Minibinder design against a Bacillota DNA topology modulation protein

Target sequence: MEKIVVLGNSGSGKSTLTKKMADILKIPYLHLDTIVWKHDWQEKELDQIENTIYQFIQQKQWICDGNFLKKASERFAQCDTIIFLDMNRWLCFFRVIKRYFKYKNKPRESRSVLCNEKLDSSFLKWVRTDFYKQSRPKILELCSNSNKNVIILKNKKEVNKFLTSLVNQNSN

Starting binder, 78 residues: LRRLFRRFRRGSGKAAFAAGVVEQAFDDFIEDASDDDKAEMVSIFAEIFGPRATRAFDRLLRGERTEAAFRRFVEALQ

Folding the sequences together gives this model.
Amino acid sequence: MEKIVVLGNSGSGKSTLTKKMADILKIPYLHLDTIVWKHDWQEKELDQIENTIYQFIQQKQWICDGNFLKKASERFAQCDTIIFLDMNRWLCFFRVIKRYFKYKNKPRESRSVLCNEKLDSSFLKWVRTDFYKQSRPKILELCSNSNKNVIILKNKKEVNKFLTSLVNQNSN
Amino acid sequence: LRRLFRRFRRGSGKAAFAAGVVEQAFDDFIEDASDDDKAEMVSIFAEIFGPRATRAFDRLLRGERTEAAFRRFVEALQ
């Protein structure tokens, strides 16, 4: 696998998986959520963001995480592998809460871009409920209709087994 | 019982977290979570709340969905 898209809910661990895989495979990575969260999605800024993504995916090898199925859609045309972290909604919900409390009192410069400065009920509802009603079915449809290498990981044990297999395969 | 849970949902931080947990327990509770994932959820809950609330949460997670169990959990959050 050389060109990898990673999908998953907030709190699923997709950015952690992306970093670990990039380190094992020695390939560049991009977290789409960090780009999206820094900008109001104004029309001109959207074009610049999509161009940045487009240039990134022109590289020979890459890994890119983020659930923007309609935006930045060229990733899916060029990728050879789709990884979906289909993690339990409660696990994602708790991890989002844990992340918020871990980074709440840190200086703004050191805060994770994925860390929400304000924990509100609509974001929590999205993580717990709306992702699973709206995004997950679309991601599963994308996976089932794809002629790409599709890997669906549903829990921590499967993620660890996958990473161990990847290390062994790439140990040379 | 739902009226009490709605009161918690209007808060922020811990109250919003607790309301989310309770609402999910009524609608769809954790059937696909692995034992390792459940253990992680209990550990996270313990970091935020005291041992009484954590024990009540663990019971709900294990499928003890009686009205007494839900009442005990709500009381442990107060």
């Amino acid at each position: 696998m050389e060109k990898i898209v990673v999908l998953g809910n907030s709190g699923s661990g997709k950015s952690t998986l992306t970093k670990k895989m990039a380190d094992i495979l020695k390939i560049p990575y991009l977290h789409l959520d960090t780009i999206v969260w820094k900008h109001d999605w104004q029309e001109k800024e959207l074009d610049q963001i999509e161009n940045t993504i487009y240039q990134f995916i022109q590289q020979k090898q890459w890994i890119c995480d983020g659930n923007f199925l309609k935006k930045a859609s060229e990733r899916f045309a060029q990728c050879d592998t789709i990884i979906f972290l289909d993690m339990n909604r409660w696990l994602c919900f708790f991890r989002v809460i844990k992340r918020y409390f871990k980074y709440k009192n840190k200086p703004r410069e050191s805060r994770s871009v994925l860390c929400n400065e304000k924990l509100d009920s609509s974001f929590l509802k999205w993580v717990r409920t709306d992702f699973y009603k709206q995004s997950r079915p679309k991601i599963l449809e994308l996976c089932s209709n794809s002629n790409k290498n599709v890997i669906i990981l549903k829990n921590k044990k499967e993620v660890n087994k996958f990473l161990t297999s990847l290390v062994n395969q790439n140990s040379n | 019982l739902r009226r009490l849970f709605r009161r918690f949902r209007r808060g922020s931080g811990k109250a919003a977290f607790a309301a989310g947990v309770v609402e999910q327990a009524f609608d769809d509770f954790i059937e696909d979570a692995s034992d390792d994932d459940k253990a992680e959820m209990v550990s996270i809950f313990a970091e935020i709340f005291g041992p009484r609330a954590t024990r009540a949460f663990d019971r709900l997670l294990r499928g003890e969905r009686t009205e007494a169990a839900f009442r005990r959990f709500v009381e442990a959050l107060q």

The site centred on a target helix displaying the hydrophobic side chains Trp90, Leu91, Phe93, Phe94, Ile97 and Phe101. Around them lay polar Asn88 and Asn155 and basic residues such as Arg95, Lys98, Arg128 and Lys156. The starting binder met this surface mainly with helices 2 and 3 and the loop between them. Nothing was measured in the lab: every structure and every effect described here came from computational prediction.

Trial 1. M41F ranked worse than the starting design, which remained the working design. The binder's Met41, in helix 3, had packed against the target's Trp90, Leu91 and Phe94, and with phenylalanine there the complex could not be modelled reliably. A flexible methionine may fit among these side chains more easily than a rigid ring.

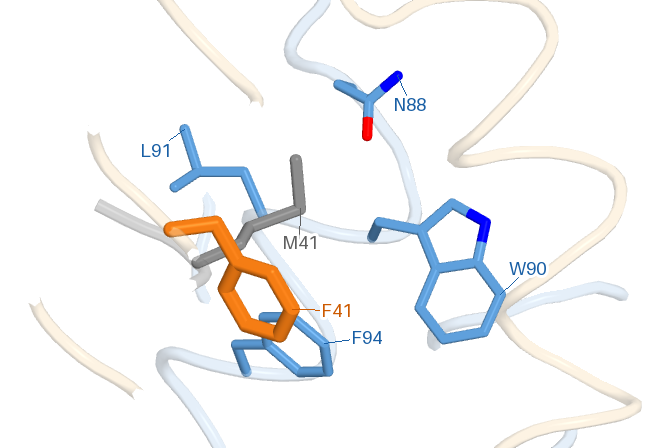
M41F beside the target's Asn88, Trp90, Leu91 and Phe94, with the old side chain gray, the new one orange and target residues blue. Here and below, any dashes link polar atoms that lie close in one sampled model; only those that persist from model to model count as bonds in the text.

Trial 2. I44T left the ranking about level and was not kept. Ile44, in binder helix 3, had rested on the target's Phe94, Arg95 and Lys98. The smaller, more polar threonine met Trp90 and Leu91 instead, in a different binding pose, so the tie did not show that the two residues could do the same job.

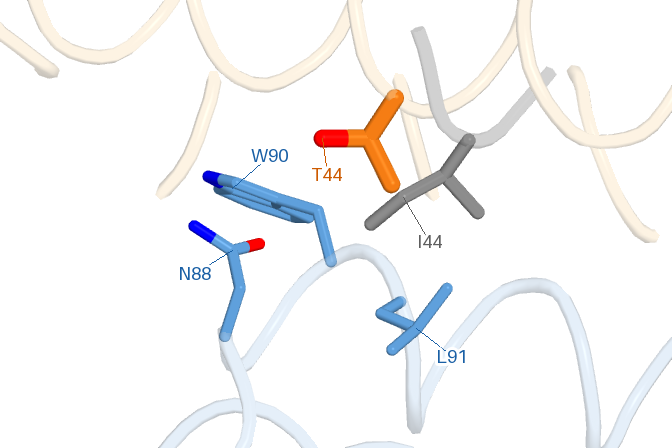
I44T with the target's Asn88, Trp90 and Leu91.

Trial 3. The predicted effect of E47W was negative, and the edit was dropped. Glu47, in binder helix 3, had formed a salt bridge with the target's Lys98. Tryptophan removed the charge and added a bulky ring, either of which could explain why the variant had no dependable pose.

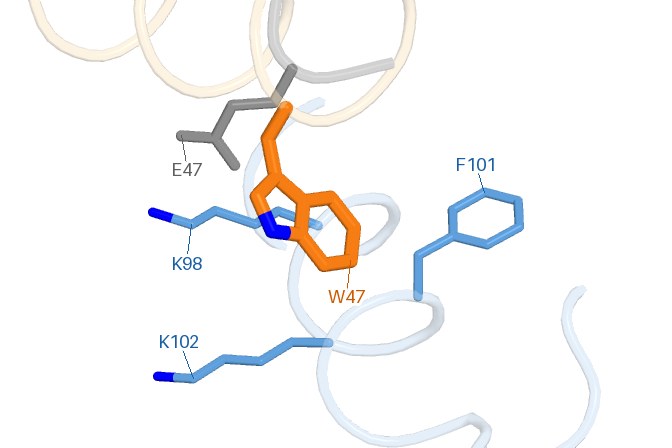
E47W near the target's Lys98, Phe101 and Lys102.

Trial 4. Q24L ranked better and entered the working design. Gln24, in binder helix 2, had lain against the target's Trp90 and Arg128, and leucine kept the Trp90 contact alone. A nonpolar side chain probably suited the indole ring better than an amide did, and leucine also favors a helical backbone.

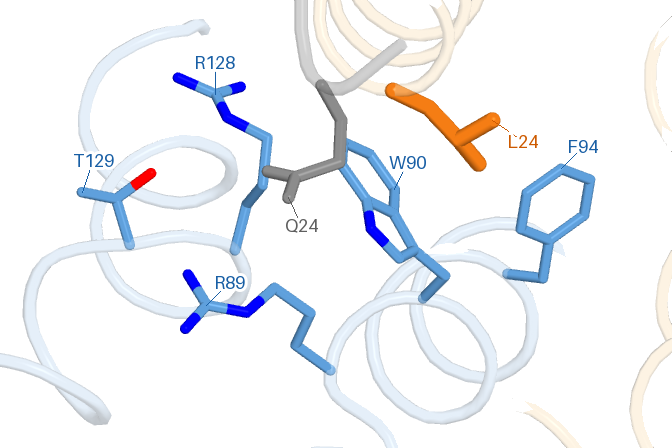
Q24L among the target's Arg89, Trp90, Phe94, Arg128 and Thr129.

Trial 5. G20W/E40Y/M41Y ranked worse and was discarded. In binder helix 2, Gly20 had only grazed the target's Trp90, Phe93 and Arg128. In helix 3, Glu40 had touched Leu91 and paired with Arg95, while Met41 sat in the hydrophobic centre. The variant could not be placed with confidence. Three large rings may have crowded the interface, and an acid was lost too, but no single edit could be blamed.

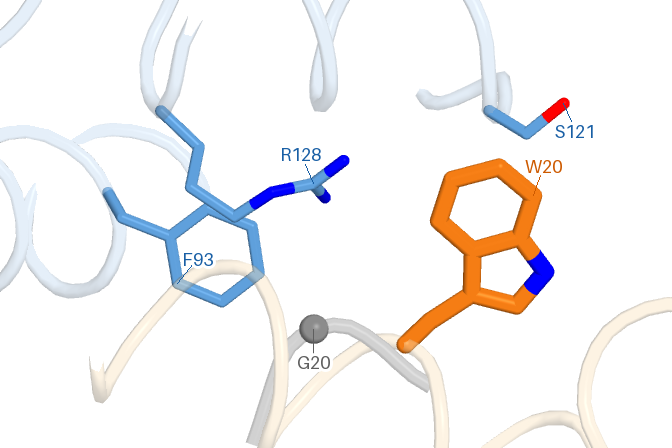
G20W near the target's Phe93, Ser121 and Arg128.

Trial 6. G11D had a positive predicted effect and was carried forward. Gly11, in the binder loop before helix 2, had made no consistent contact, whereas aspartate formed a salt bridge with the target's Lys104. Elsewhere, the binder's Asp27 gained a hydrogen bond to Trp90. The gain plausibly came from giving a lysine at the edge of the site an acidic partner.

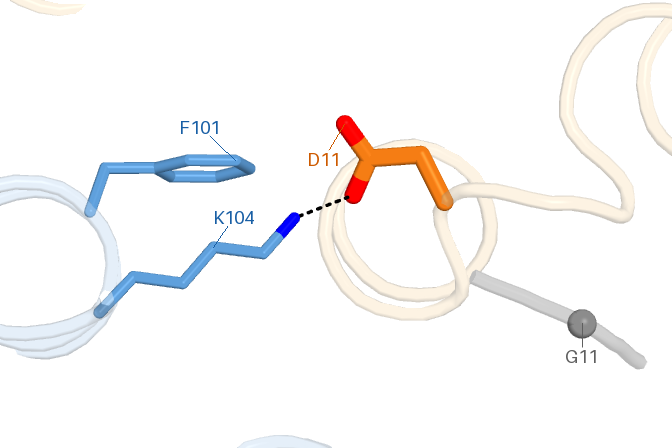
G11D with the target's Phe101 and Lys104.

Trial 7. F17G/A33R/I48K ranked far worse, leaving the working design unchanged. The binder's Phe17 (helix 2) had covered the target's Phe93, Phe94 and Ile97, Ala33 (loop) had touched Asn88, and Ile48 (helix 3) had leaned on Phe101. No reliable pose emerged. Together the edits removed hydrophobic packing and brought two positive charges toward an already basic surface, though their separate costs were unknown.

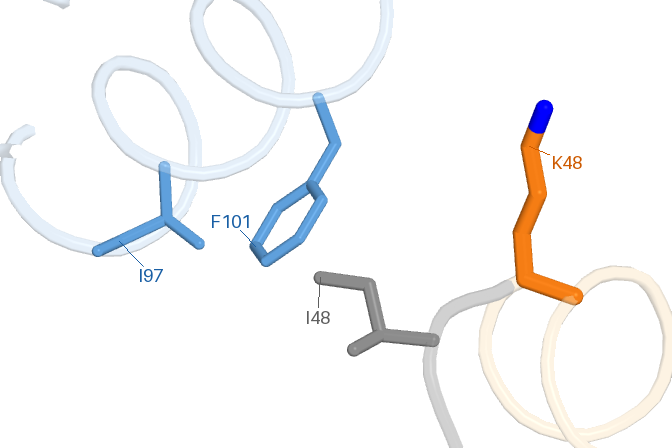
I48K beside the target's Ile97 and Phe101.

Trial 8. For E23Y/D27E/E40K the predicted effect was negative, and none of the three was kept. In binder helix 2, Glu23 had paired with the target's Arg128 and Asp27 had hydrogen-bonded to Trp90, while Glu40 in helix 3 had paired with Arg95. The binder took a different pose, in which Tyr23 and Glu27 had no lasting partners and Lys40 just brushed Asn88. Giving up two salt bridges was a plausible cause, but the effect of D27E could not be separated out.

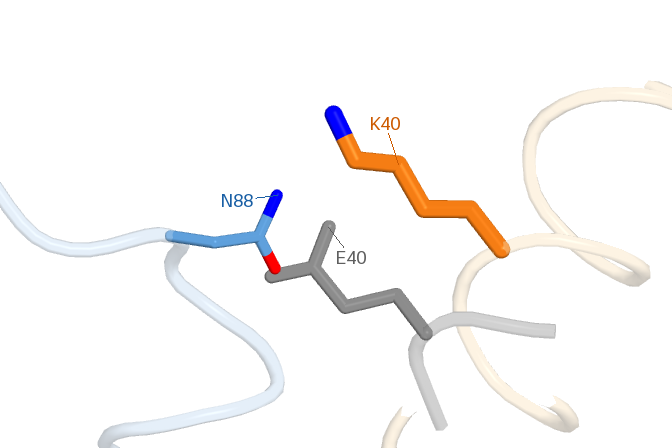
E40K near the target's Asn88.

Trial 9. D27E on its own ranked far worse and was rejected. The binder's Asp27 had both packed against and hydrogen-bonded to the target's Trp90, and the glutamate variant yielded no trustworthy pose. The charge was unchanged, which suggested that the extra methylene did not suit the local geometry of this particular design.

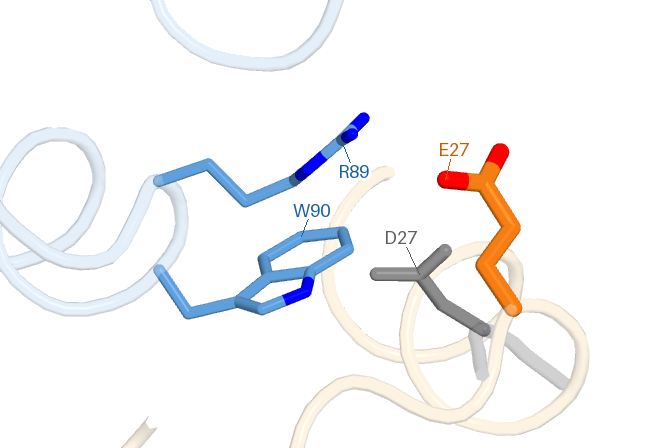
D27E with the target's Arg89 and Trp90.

Trial 10. E23A/L24W/D27Y also ranked far worse and was set aside. These neighbours in binder helix 2 had supplied a salt bridge to the target's Arg128 (Glu23), packing on Trp90 and Phe94 (Leu24) and the hydrogen bond to Trp90 (Asp27). The variant's placement was uncertain. Losing two acids, forcing two large rings toward Trp90, or both could have been responsible.

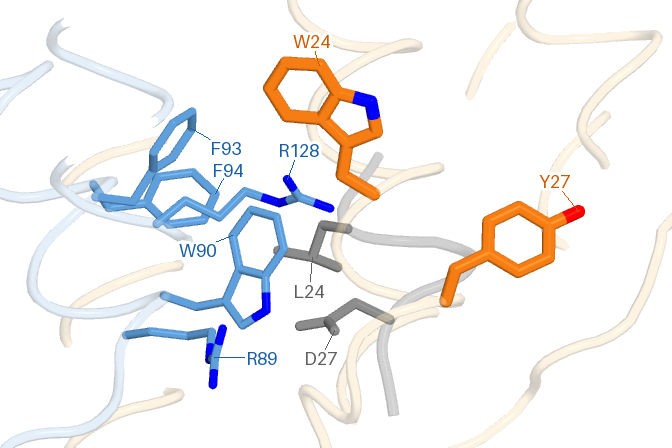
L24W and D27Y among the target's Arg89, Trp90, Phe93, Phe94 and Arg128.

Trial 11. F17W had a strongly negative predicted effect, so phenylalanine stayed. In binder helix 2, Trp17 touched the same target residues as Phe17 had: Phe93, Phe94 and Ile97. The contacts therefore did not explain the drop, although the larger ring may have fitted that patch less well.

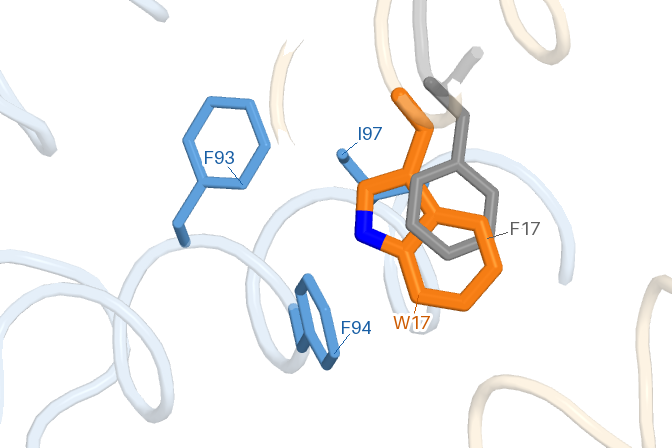
F17W against the target's Phe93, Phe94 and Ile97.

Trial 12. D27E/F29R/V74Y ranked better, and all three edits joined the working design. The binder's Asp27 had bonded to the target's Trp90, and Phe29, in the following loop, had packed on Arg89 and made a backbone hydrogen bond to Asn88. Neither replacement held a steady contact, and position 74 in helix 5 had none before or after.

The pose shifted, however. The binder's Val21 reached the target's Phe93, and Ala25 and Asp28 settled on Trp90. Binder-to-target contacts were lost between Phe17 and Phe94, Glu23 and Arg128, and Ala33 and Asn88. The benefit may have come from this reseating. Since D27E alone had ranked far worse, its effect evidently depended on the accompanying edits, and none could be credited individually.

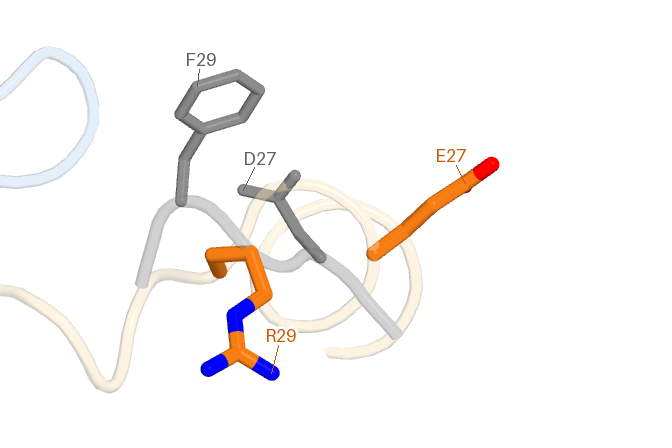
F29R and D27E, with no target residue close enough to be drawn.

Trial 13. R71Q was neutral in the prediction and was not adopted. Neither arginine nor glutamine at this position in binder helix 5 engaged the target consistently, which fitted the lack of an effect.

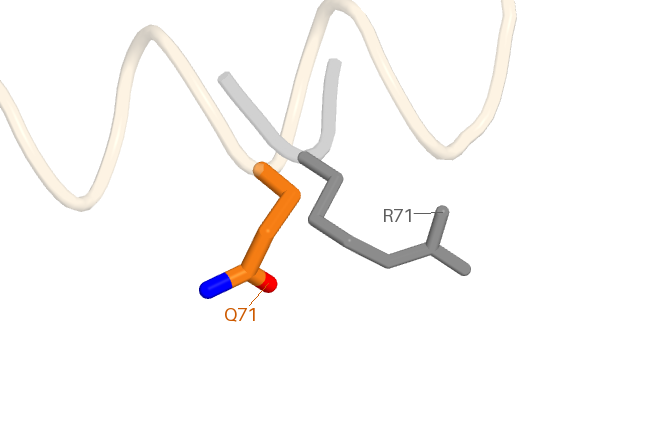
R71Q, with no target residue near enough to show.

Trial 14. F5L/I30W/M41F ranked far worse and was not retained. The binder's Phe5, in helix 1, had lain on the target's Leu119, Asp120, Ser121 and Leu124. Ile30, in the loop after helix 2, had packed on Trp90, as had Met41, which also touched Leu91 and Phe94. The complex could no longer be modelled with confidence. M41F had been unfavorable alone in an earlier design and may have contributed, but shrinking Phe5 or enlarging Ile30 could also have mattered.

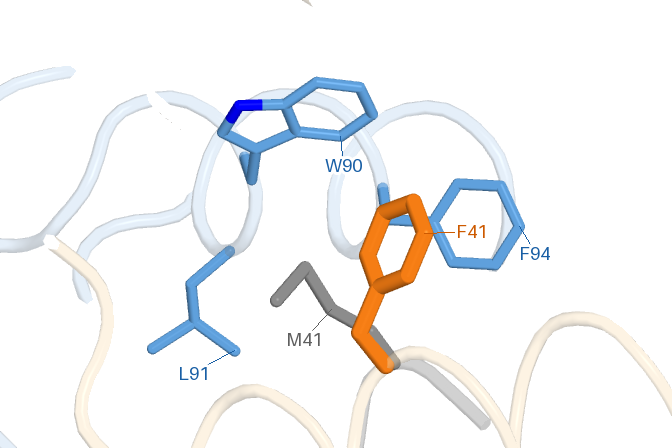
M41F with the target's Trp90, Leu91 and Phe94.

Trial 15. The predicted effect of F26L was positive, and the variant became the working design. Position 26, in binder helix 2, had no steady target contact as either residue, yet the pose moved. The binder's Phe17 gained packing on the target's Phe93 and Phe94, and Val21 switched from Phe93 to Phe94. The binder's Asp28 left Trp90, and Glu47 lost its salt bridge to Lys98. The smaller side chain probably acted indirectly, changing how helix 2 sat within the binder and so how it met the aromatic patch.

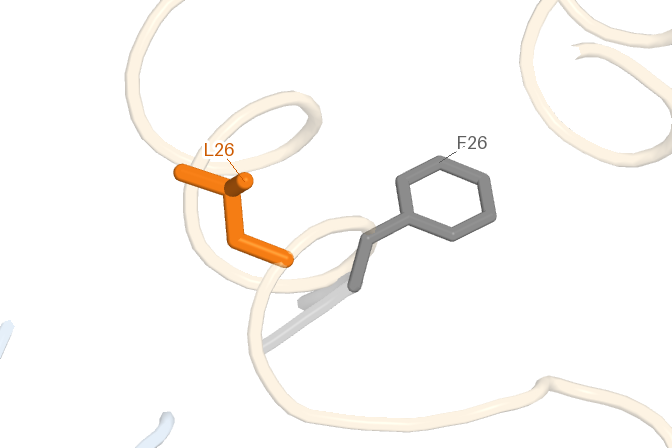
F26L, with no target residue close enough to appear.

Trial 16. D28R/R29G/I48L ranked far worse, and the working design stood. The binder's loop residue Asp28 had formed a salt bridge with the target's Arg89. Arg28 instead packed on Trp90, made a backbone hydrogen bond to it and came close to the like-charged Arg128. Position 29 still only skimmed Trp90, and Leu48 kept the Phe101 contact of Ile48.

In the shifted pose, the binder's Leu1 picked up Phe93, Ser121 and Leu124, but Phe17 came off Phe93 and Phe94, and Glu23 left Arg128. The charge reversal was a likely contributor, though it was not tested alone.

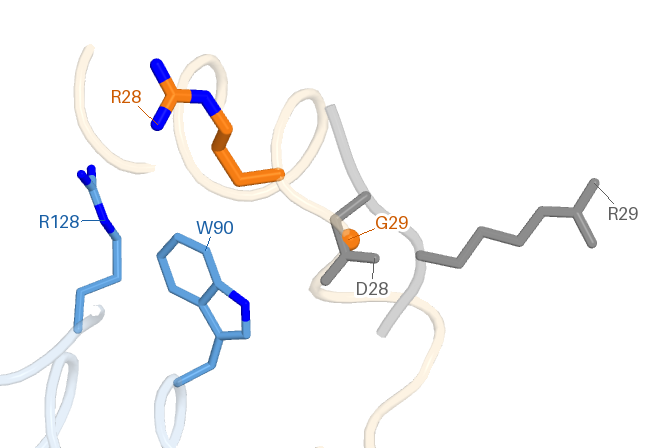
D28R and R29G near the target's Trp90 and Arg128.

Trial 17. I30F ranked worse and was dropped. Both isoleucine and phenylalanine at this binder loop position packed on the target's Trp90, so the contacts gave no clear reason. The compact, branched side chain may simply have matched the space better.

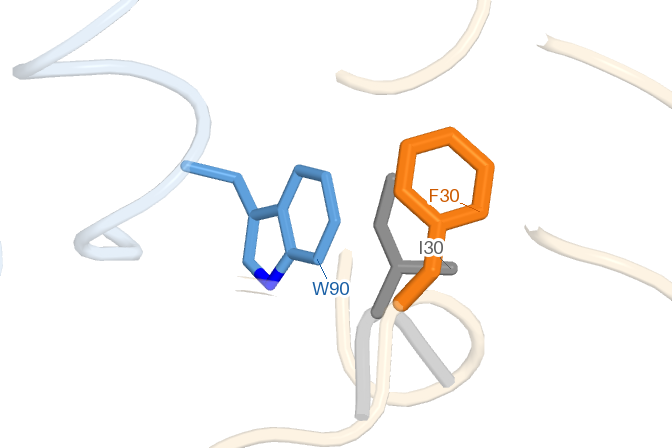
I30F against the target's Trp90.

The best design overall was the working design from trial 15, carrying G11D/Q24L/F26L/D27E/F29R/V74Y. It ranked far better than the start, and its interface was predicted with confidence.

Final binder: LRRLFRRFRRDSGKAAFAAGVVELALEDRIEDASDDDKAEMVSIFAEIFGPRATRAFDRLLRGERTEAAFRRFYEALQ

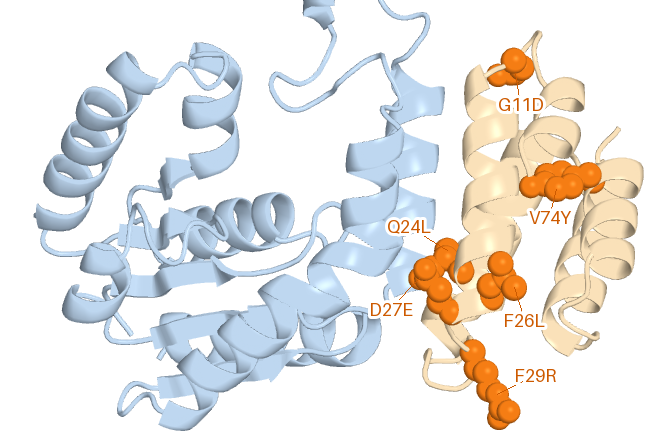
The whole final complex, with the target pale blue, the binder pale orange and side chains that differ from the start as orange spheres.

The predictions favored a close-fitting hydrophobic cover for the target's Trp90 and Phe94. In the final binder, Leu24, Ala25, Ile30 and Leu61 packed on Trp90, Val21, Ile44 and Phe45 packed on Phe94, and Met41 and Phe57 touched both. The binder's Phe17 spanned Phe93, Phe94 and Ile97, and Ile48 reached Phe101. The preferred side chains among those tried were phenylalanine at 17, leucine at 24, isoleucine at 30 and methionine at 41.

Around that centre, the predictions favored acids facing the target's basic rim. The binder's Asp11 paired with Lys104, Glu27 and Asp28 with Arg89, and Glu40 with Arg95 and Lys156. Glu27 also hydrogen-bonded to Thr129 and Asp32 to Asn88. Of these acids, only Asp11 was shown to help by a single edit, and Glu27 succeeded only alongside other changes. Positions off the interface could matter too, as leucine at 26 appeared to improve the seating of helix 2.

The predictions argued against larger aromatic rings at binder positions that already packed well, since F17W, I30F and M41F each ranked worse alone. Variants that replaced rim acids with aromatic or basic residues also ranked worse, although most of them contained several edits.